# Changing a minibinder against a hypothetical protein

The target is a hypothetical protein, or possibly one domain of it: MKSDGYVKYVCDKCGKTAYVAAGDTEAREWFAVRRYSAGKATRIAEDVAPDIYELCSKCNASFTTFMQKDDASFEAWLKEVGQ

Starting minibinder: GKISLRVGRRGGSFSVDLQFGDLLVYAKFRPDDDDDDEAEIIYELLEEFIQRFARARSREEKEEAFEAFVRALAENTNVDFTFWIVTPADADDD

Computed backbone of the complex, before any changes:
């Protein structure tokens, strides 16, 4: 669609989907998460390609809680149903 | 914006939370030996990152500050790390 200004967001954890008009403040309730890890360190800064994920507001809050956990696996958290 | 920094340690891993405006940076480090200097190096690199990030005026400059920090970690330490940058998705492109 070439209507100029709709962005589709899909949460990578729960699958929530929204179509948000460009400039709409609802876009600020969606979050981009860029992940860098030891096997993907950005020693070549110009060509860095982190793993990129997209989260809705609810899953982003859950991600913040996950980040405070000891030794939790991000992949397991991402696939876990619920909070 | 306001910068907040928390350092937590649990199970041999460090966690660092950095918040600046609507940008969040999370880091996890696992120091792998008894090198006390490694912890100091990490804190110095974090401080340099925070200052450079706060002085940056564009998203590109802020991302450059982050990339420099990650590179410095890889060059000056042997810790395993995972780093996340969390930002609101930006649908407004001008």
């Amino acid at each position: 669609m070439k209507s100029d200004g709709y962005v589709k967001y899909v949460c990578d954890k729960c699958g929530k989907t929204a179509y948000v008009a460009a400039g709409d403040t609802e876009a600020r309730e969606w979050f981009a998460v860029r992940r860098y890890s030891a096997g993907k360190a950005t020693r070549i800064a110009e060509d860095v390609a982190p793993d990129i994920y997209e989260l809705c507001s609810k899953c982003n809050a859950s991600f913040t809680t996950f980040m405070q956990k000891d030794d939790a696996s991000f992949e397991a958290w991402l696939k876990e149903v619920g909070q | 914006g306001k910068i907040s920094l928390r350092v937590g340690r649990r199970g041999g891993s460090f966690s660092v939370d950095l918040q600046f405006g609507d940008l969040l940076v999370y880091a996890k480090f696992r120091p792998d030996d008894d090198d006390d200097d490694e912890a100091e190096i990490i804190y110095e690199l974090l401080e340099e990152f925070i200052q450079r990030f706060a002085r940056a005026r564009s998203r590109e400059e802020k991302e450059e500050a982050f990339e420099a920090f990650v590179r410095a970690l890889a060059e000056n330490t042997n810790v395993d790390f995972t780093f996340w940058i969390v930002t609101p998705a930006d649908a407004d492109d001008d």

All structures and binding outcomes here are computed predictions, not laboratory measurements.

1. Ala74Asn/Ala89Asn scores below the starting design, which remains the running best. Binder helix residue 74 still rests on target Arg43. In the binder's tail, Asn89 keeps alanine's contacts with target Tyr9 and Trp30 and adds a hydrogen bond to Glu54. Binder Phe81 loses its packing on target Ser37, but the contacts offer no clear explanation for the drop.

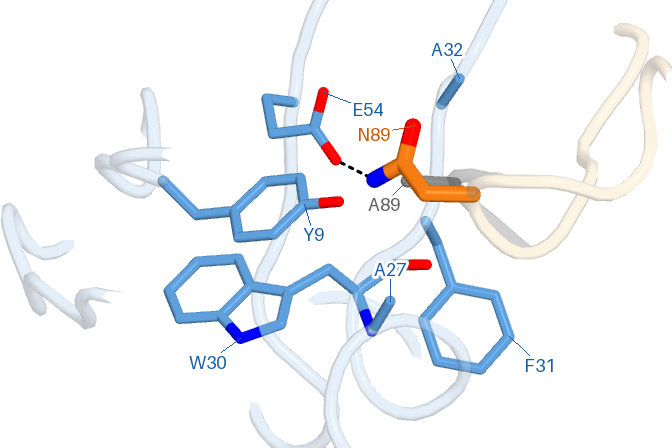
Ala89Asn near target Tyr9, Trp30 and Glu54, with the old side chain gray, the new one orange and target residues blue. Here and below, any dashes link polar atoms that lie close in one sampled model; a bond that most other predictions lack is treated as absent in the text.

2. Asp22Trp/Phe81Trp/Phe83Val is predicted to be harmless, though no improvement, and is not kept. Binder positions 81 and 83 lie on a strand that pairs with a target strand, and their backbone hydrogen bonds to target Ala38 and Tyr36 survive. Such bonds use main-chain atoms, so different side chains can support them. The larger Trp81 extends its packing to target Tyr36, while loop position 22 makes no steady contact either way.

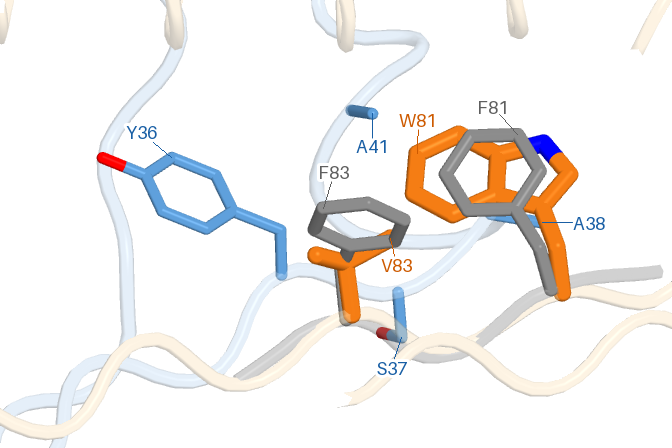
Phe81Trp and Phe83Val with target Tyr36, Ser37 and Ala38.

3. With Arg6Glu/Arg30Gln, the mutant scores level with the running best, which stays. Binder Arg6 only grazes target Gln68, and Arg30 has no steady partner, so there is probably little to lose. Neither replacement engages the target, and a new salt bridge from binder Asp90 to target Arg28 brings no net gain.

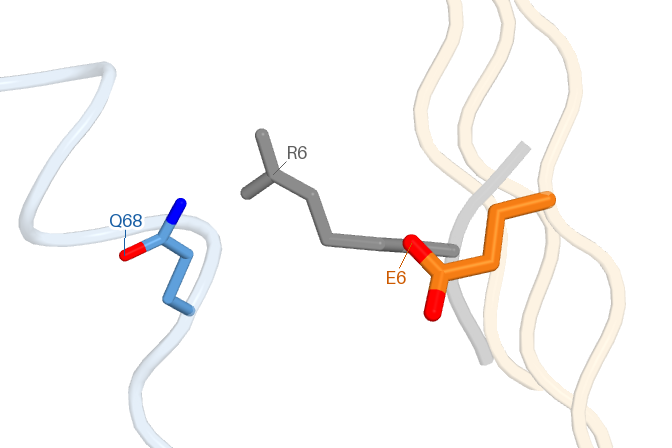
Arg6Glu beside target Gln68.

4. Lys28Arg/Trp84Phe is predicted to be helpful and becomes the running best. On the binder's third strand, Arg28 still packs against target Met67, but hydrogen-bonds to that residue's backbone where lysine reached Lys69. Phe84, on the pairing strand, keeps target Val33, Arg35, Phe63 and Met67 as neighbors and trades Phe66 for Phe74. An aromatic ring suits this largely hydrophobic patch, and arginine is a versatile hydrogen-bond donor, but either change could account for the gain.

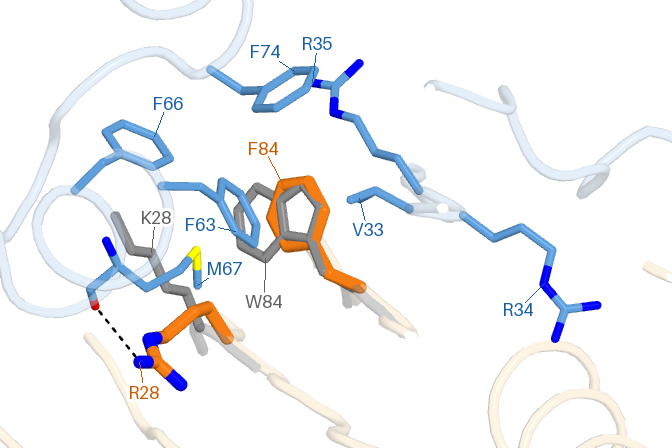
Trp84Phe and Lys28Arg with target Val33, Arg35, Phe63, Phe66, Met67 and Phe74.

5. Arg71Lys/Phe81Glu/Phe84Met scores far below the running best and is dropped. The binder shifts, and its residue 82 takes over from 83 in bonding to the backbone of target Tyr36. Glu81 gives up target Ser37 and Ala38 for a salt bridge with Arg35, Met84 leaves the hydrophobic patch for target Arg34, and Lys71 bonds to the backbone of target Thr42. Removing both rings plausibly lets the strand slip out of register.

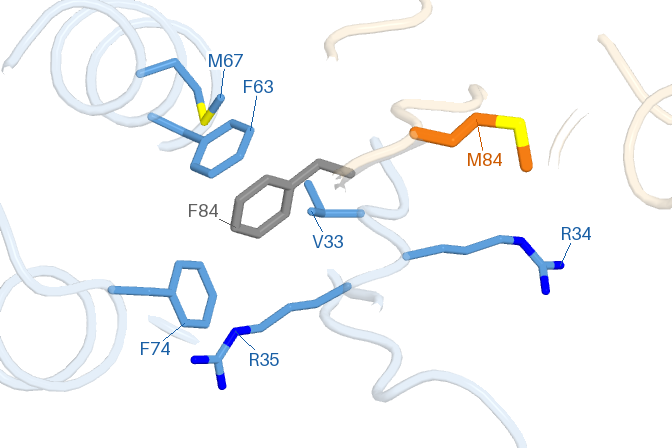
Phe84Met with target Val33, Arg34, Arg35, Phe63, Met67 and Phe74.

6. Arg28Ile/Ala89Val is predicted to be very harmful, so the running best stands. Ile28 still touches target Met67, but its hydrocarbon side chain cannot hydrogen-bond to the backbone there. Val89 adds contacts with target Ala27 and Ala32, while binder helix residues Glu67 and Val70 lose their packing on target Tyr36. The missing bond may matter, although valine's share is unknown.

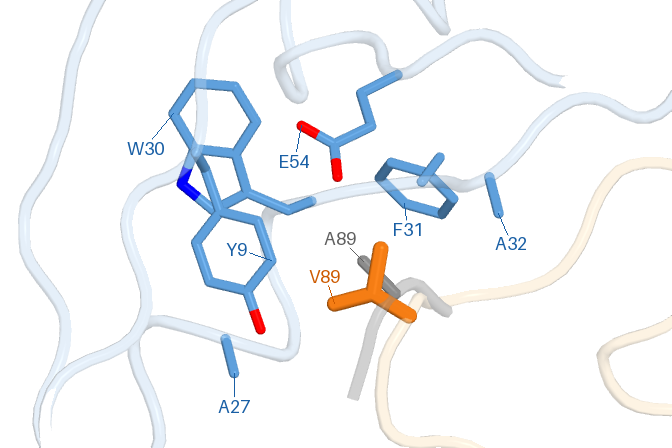
Ala89Val among target Tyr9, Ala27, Trp30, Phe31 and Ala32.

7. Glu75Tyr/Phe81Arg/Phe83Arg scores far below the running best and is discarded. The binder has no reliable predicted placement, so new contacts cannot be read. Binder Glu75 had no steady partner, whereas both phenylalanines belonged to the pairing strand. Putting positive charges there, opposite a target strand carrying Arg34 and Arg35, is a plausible cause.

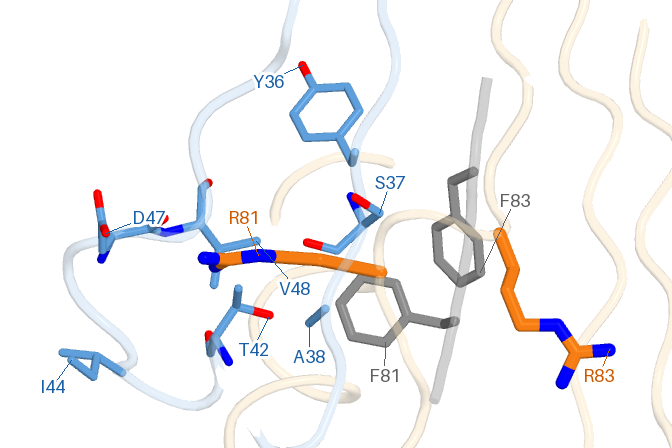
Phe81Arg and Phe83Arg, overlaid on the earlier design's pose, with target Tyr36, Ser37, Ala38 and Asp47.

8. The mutant Leu45Asp/Glu75Ser scores above the running best and replaces it. Both positions sit in binder helices, and neither has a steady target contact before or after. Binder Phe83 gains packing on target Tyr36, but binder Phe66 and Glu67 lose interactions with that tyrosine, and Glu63 loses its salt bridge to target Arg34. These contacts do not explain the improvement.

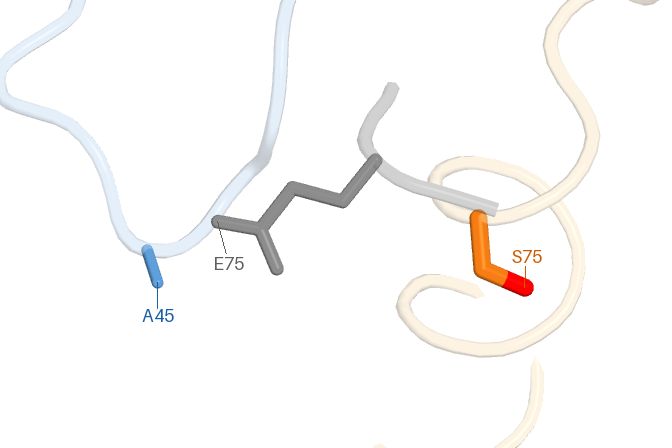
Glu75Ser near target Ala45.

9. Ser13Arg/Phe66Val/Phe83Ile is predicted to be helpful, and all three changes carry forward. Arg13 only brushes target Asp70 and Asp71, and Val66 has no steady contact. Ile83 keeps the backbone bond to target Tyr36 without phenylalanine's packing. Meanwhile, binder Glu63 regains target Arg34, and binder Glu67 packs on and hydrogen-bonds to Tyr36. Smaller side chains at 66 and 83 may let the helix settle against the target, though no change is isolated.

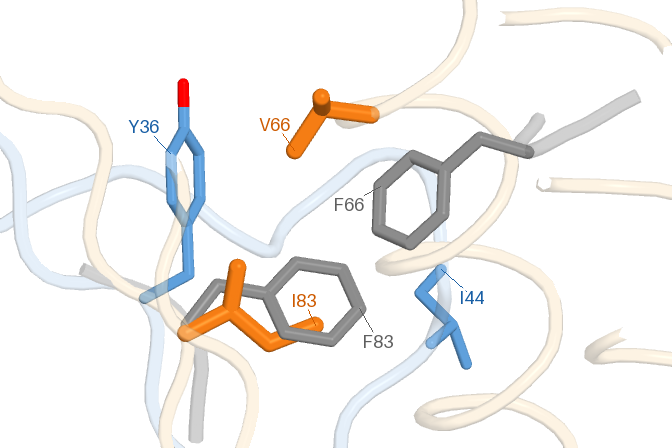
Phe83Ile and Phe66Val with target Tyr36 and Ile44.

10. Phe81Met/Ile83Thr/Pro88Phe falls far below the running best and is set aside. No dependable arrangement of the complex emerges. The binder's pairing strand loses the ring that covered target Tyr36, Ser37 and Ala38, becomes more polar at 83, and loses a rigid proline that lay lightly against target Trp30 to Ala32. Any of these could unsettle it.

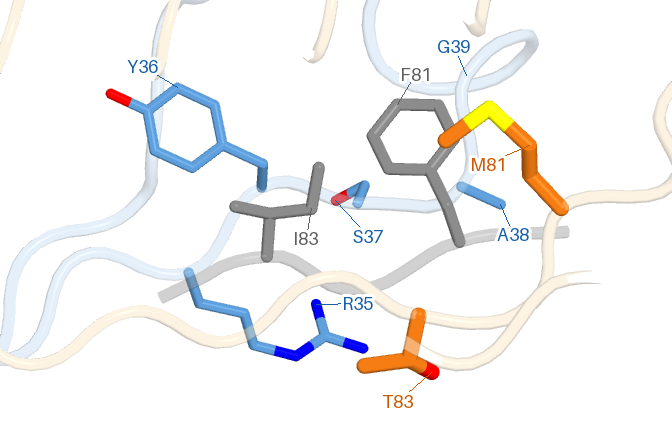
Phe81Met and Ile83Thr with target Arg35, Tyr36, Ser37 and Ala38.

11. Ile42Val/Ala89Lys is predicted to be harmless but brings no gain, so it is not retained. Binder helix position 42 makes no steady contact either way. Lys89 preserves the backbone bond to target Trp30, adds packing on Ala32 and forms a salt bridge with Glu54. The charges match, but solvating them may be about as favorable as pairing them.

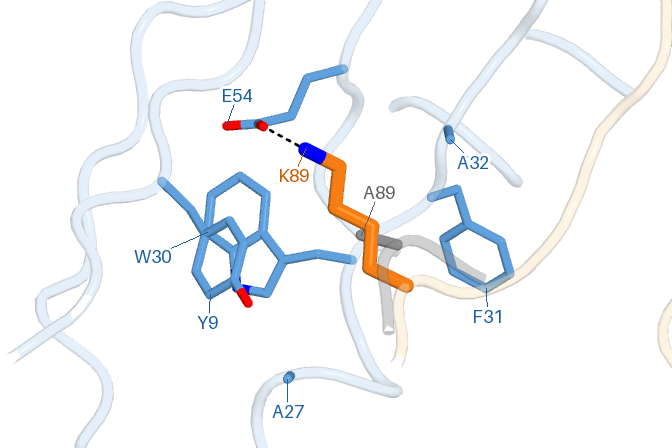
Ala89Lys with target Tyr9, Trp30, Phe31, Ala32 and Glu54.

12. Phe81Ser/Ala89Leu is predicted to be harmful, leaving the running best in place. Ser81 keeps the backbone bond to target Ala38 but loses the ring's packing on Tyr36, Ser37 and Ala38. Binder Asp32 also loses its salt bridge with target Lys40. Leu89 reaches additional target residues, Ala32 and Glu54, so the lost packing at 81 is a reasonable but unproven suspect.

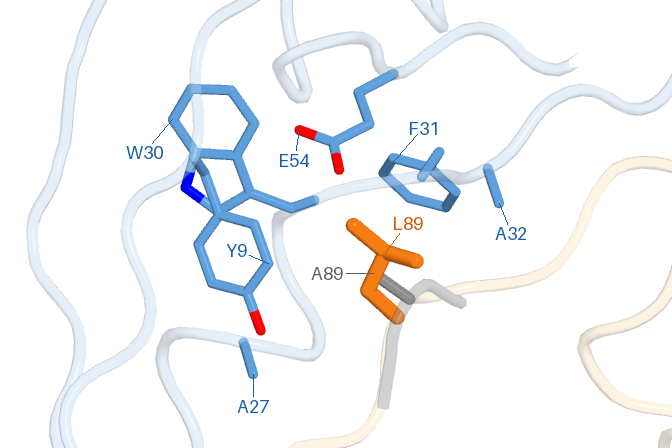
Ala89Leu with target Tyr9, Trp30, Phe31, Ala32 and Glu54.

13. Ser15Arg/Ala89Lys scores about the same as the running best and is not adopted. Where serine had no steady partner, Arg15 on the binder's second strand bonds to the backbone of target Met67, Gln68 and Lys69 and pairs with Asp70. Lys89 again finds target Glu54. Even chemically well-matched additions need not improve predicted binding.

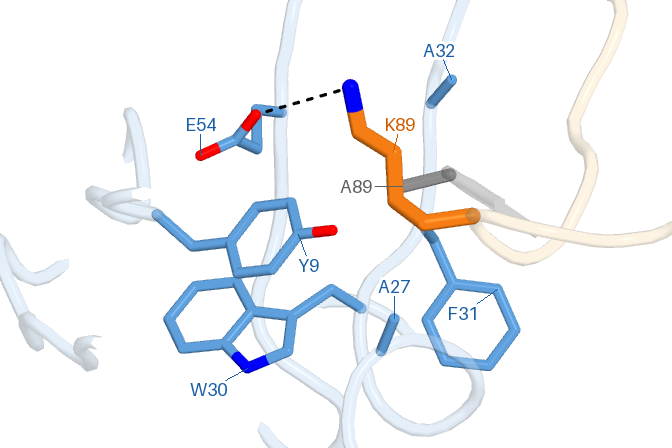
Ala89Lys with target Tyr9, Ala27, Trp30, Phe31 and Glu54.

14. Tyr26Phe/Arg28His/Thr87Ser scores below the running best, which is retained. Phe26, on the binder's third strand, still packs against target Phe63 and Met67 but lacks the hydroxyl that bonded to Thr64. His28 keeps arginine's contacts with target Met67, and Ser87 keeps the backbone bond to target Ala32. Binder Phe81 also loses its packing on target Tyr36. The missing hydroxyl may contribute, but is not tested alone.

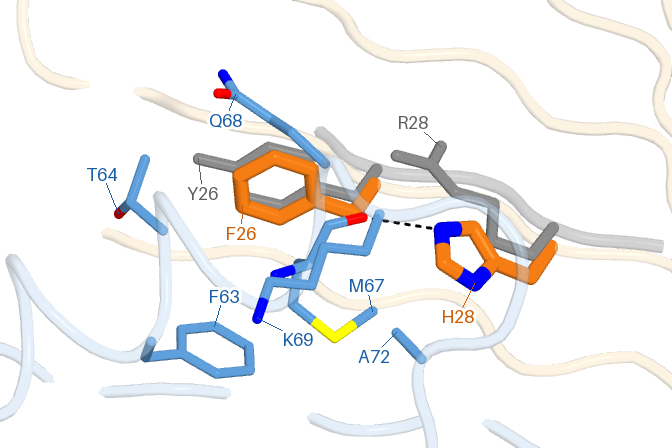
Tyr26Phe and Arg28His with target Phe63, Thr64 and Met67.

15. For Thr77Asp/Ile83Val/Phe84Trp, the predicted effect is neutral, and the running best stays. Asp77 gives up a glancing contact with target Lys40, and Val83 maintains the backbone bond to target Tyr36. Trp84 packs on target Arg35, Phe63 and Met67 but misses Val33 and Phe74. Either ring seems acceptable here, hinting that Lys28Arg contributes to mutant 4's gain, although the backgrounds differ.

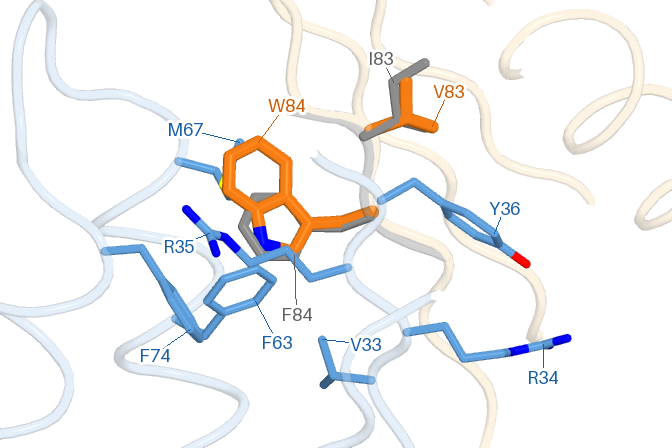
Phe84Trp and Ile83Val with target Val33, Arg35, Tyr36, Phe63, Met67 and Phe74.

16. Phe81Met/Asp90Thr is predicted to be harmless, without displacing the running best. Met81 retains packing and the backbone bond at target Ala38 but lets go of Tyr36 and Ser37. In the binder's tail, Thr90 rests on target Ala27 as aspartate did. Tolerance of methionine suggests that mutant 10 suffers from Ile83Thr, Pro88Phe or the combination.

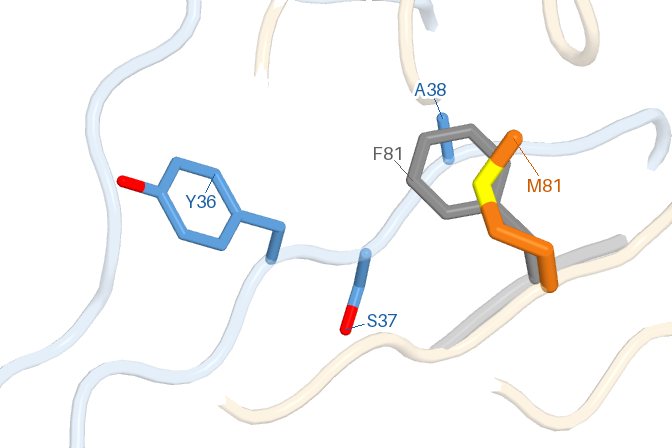
Phe81Met with target Tyr36, Ser37 and Ala38.

The best design overall is mutant 9, which scores far above the start and has a confidently predicted interface. It carries Ser13Arg/Lys28Arg/Leu45Asp/Phe66Val/Glu75Ser/Phe83Ile/Trp84Phe.

Final sequence: GKISLRVGRRGGRFSVDLQFGDLLVYARFRPDDDDDDEAEIIYEDLEEFIQRFARARSREEKEEAVEAFVRALASNTNVDFTIFIVTPADADDD

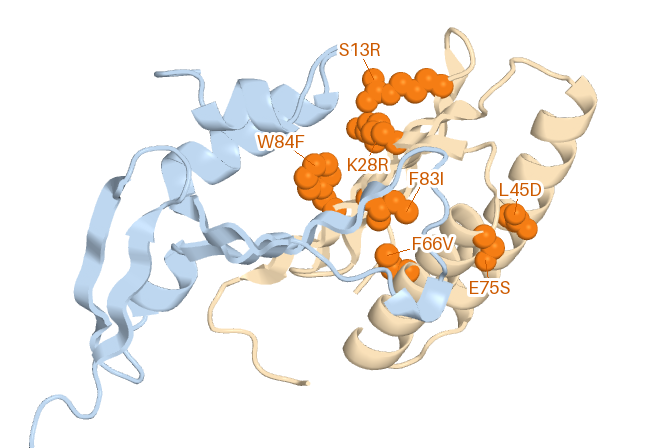
The final complex, with the target pale blue, the binder pale orange and side chains that differ from the start as orange spheres.

The predictions favor a binder whose residues 81 to 89 pair, backbone to backbone, with target Trp30 to Ala38. Along that stretch, they favor a sizeable nonpolar side chain at 81 (Phe, Trp or Met), a hydrophobic one at 83 (Ile, Val or Phe), and an aromatic ring at 84, which joins binder Val86 against target Phe63. Alanine suffices at 89, where lysine is tolerated.

Beside the strand, the favored design uses Tyr26 and Arg28 to combine packing with hydrogen bonds around target Thr64 and Met67. Its acidic Glu63 and Asp32 meet target Arg34 and Lys40, while its Glu67 and Val70 cover target Tyr36.

The predictions disfavor mutants with charged or small polar residues at 81 or 83, no ring at 84, or the hydrogen-bonding side chain removed at 26 or 28, although each of these comes bundled with other changes. Extra salt bridges at the edges bring no predicted gain in the mutants that pair binder positions 15, 89 or 90 with a target charge.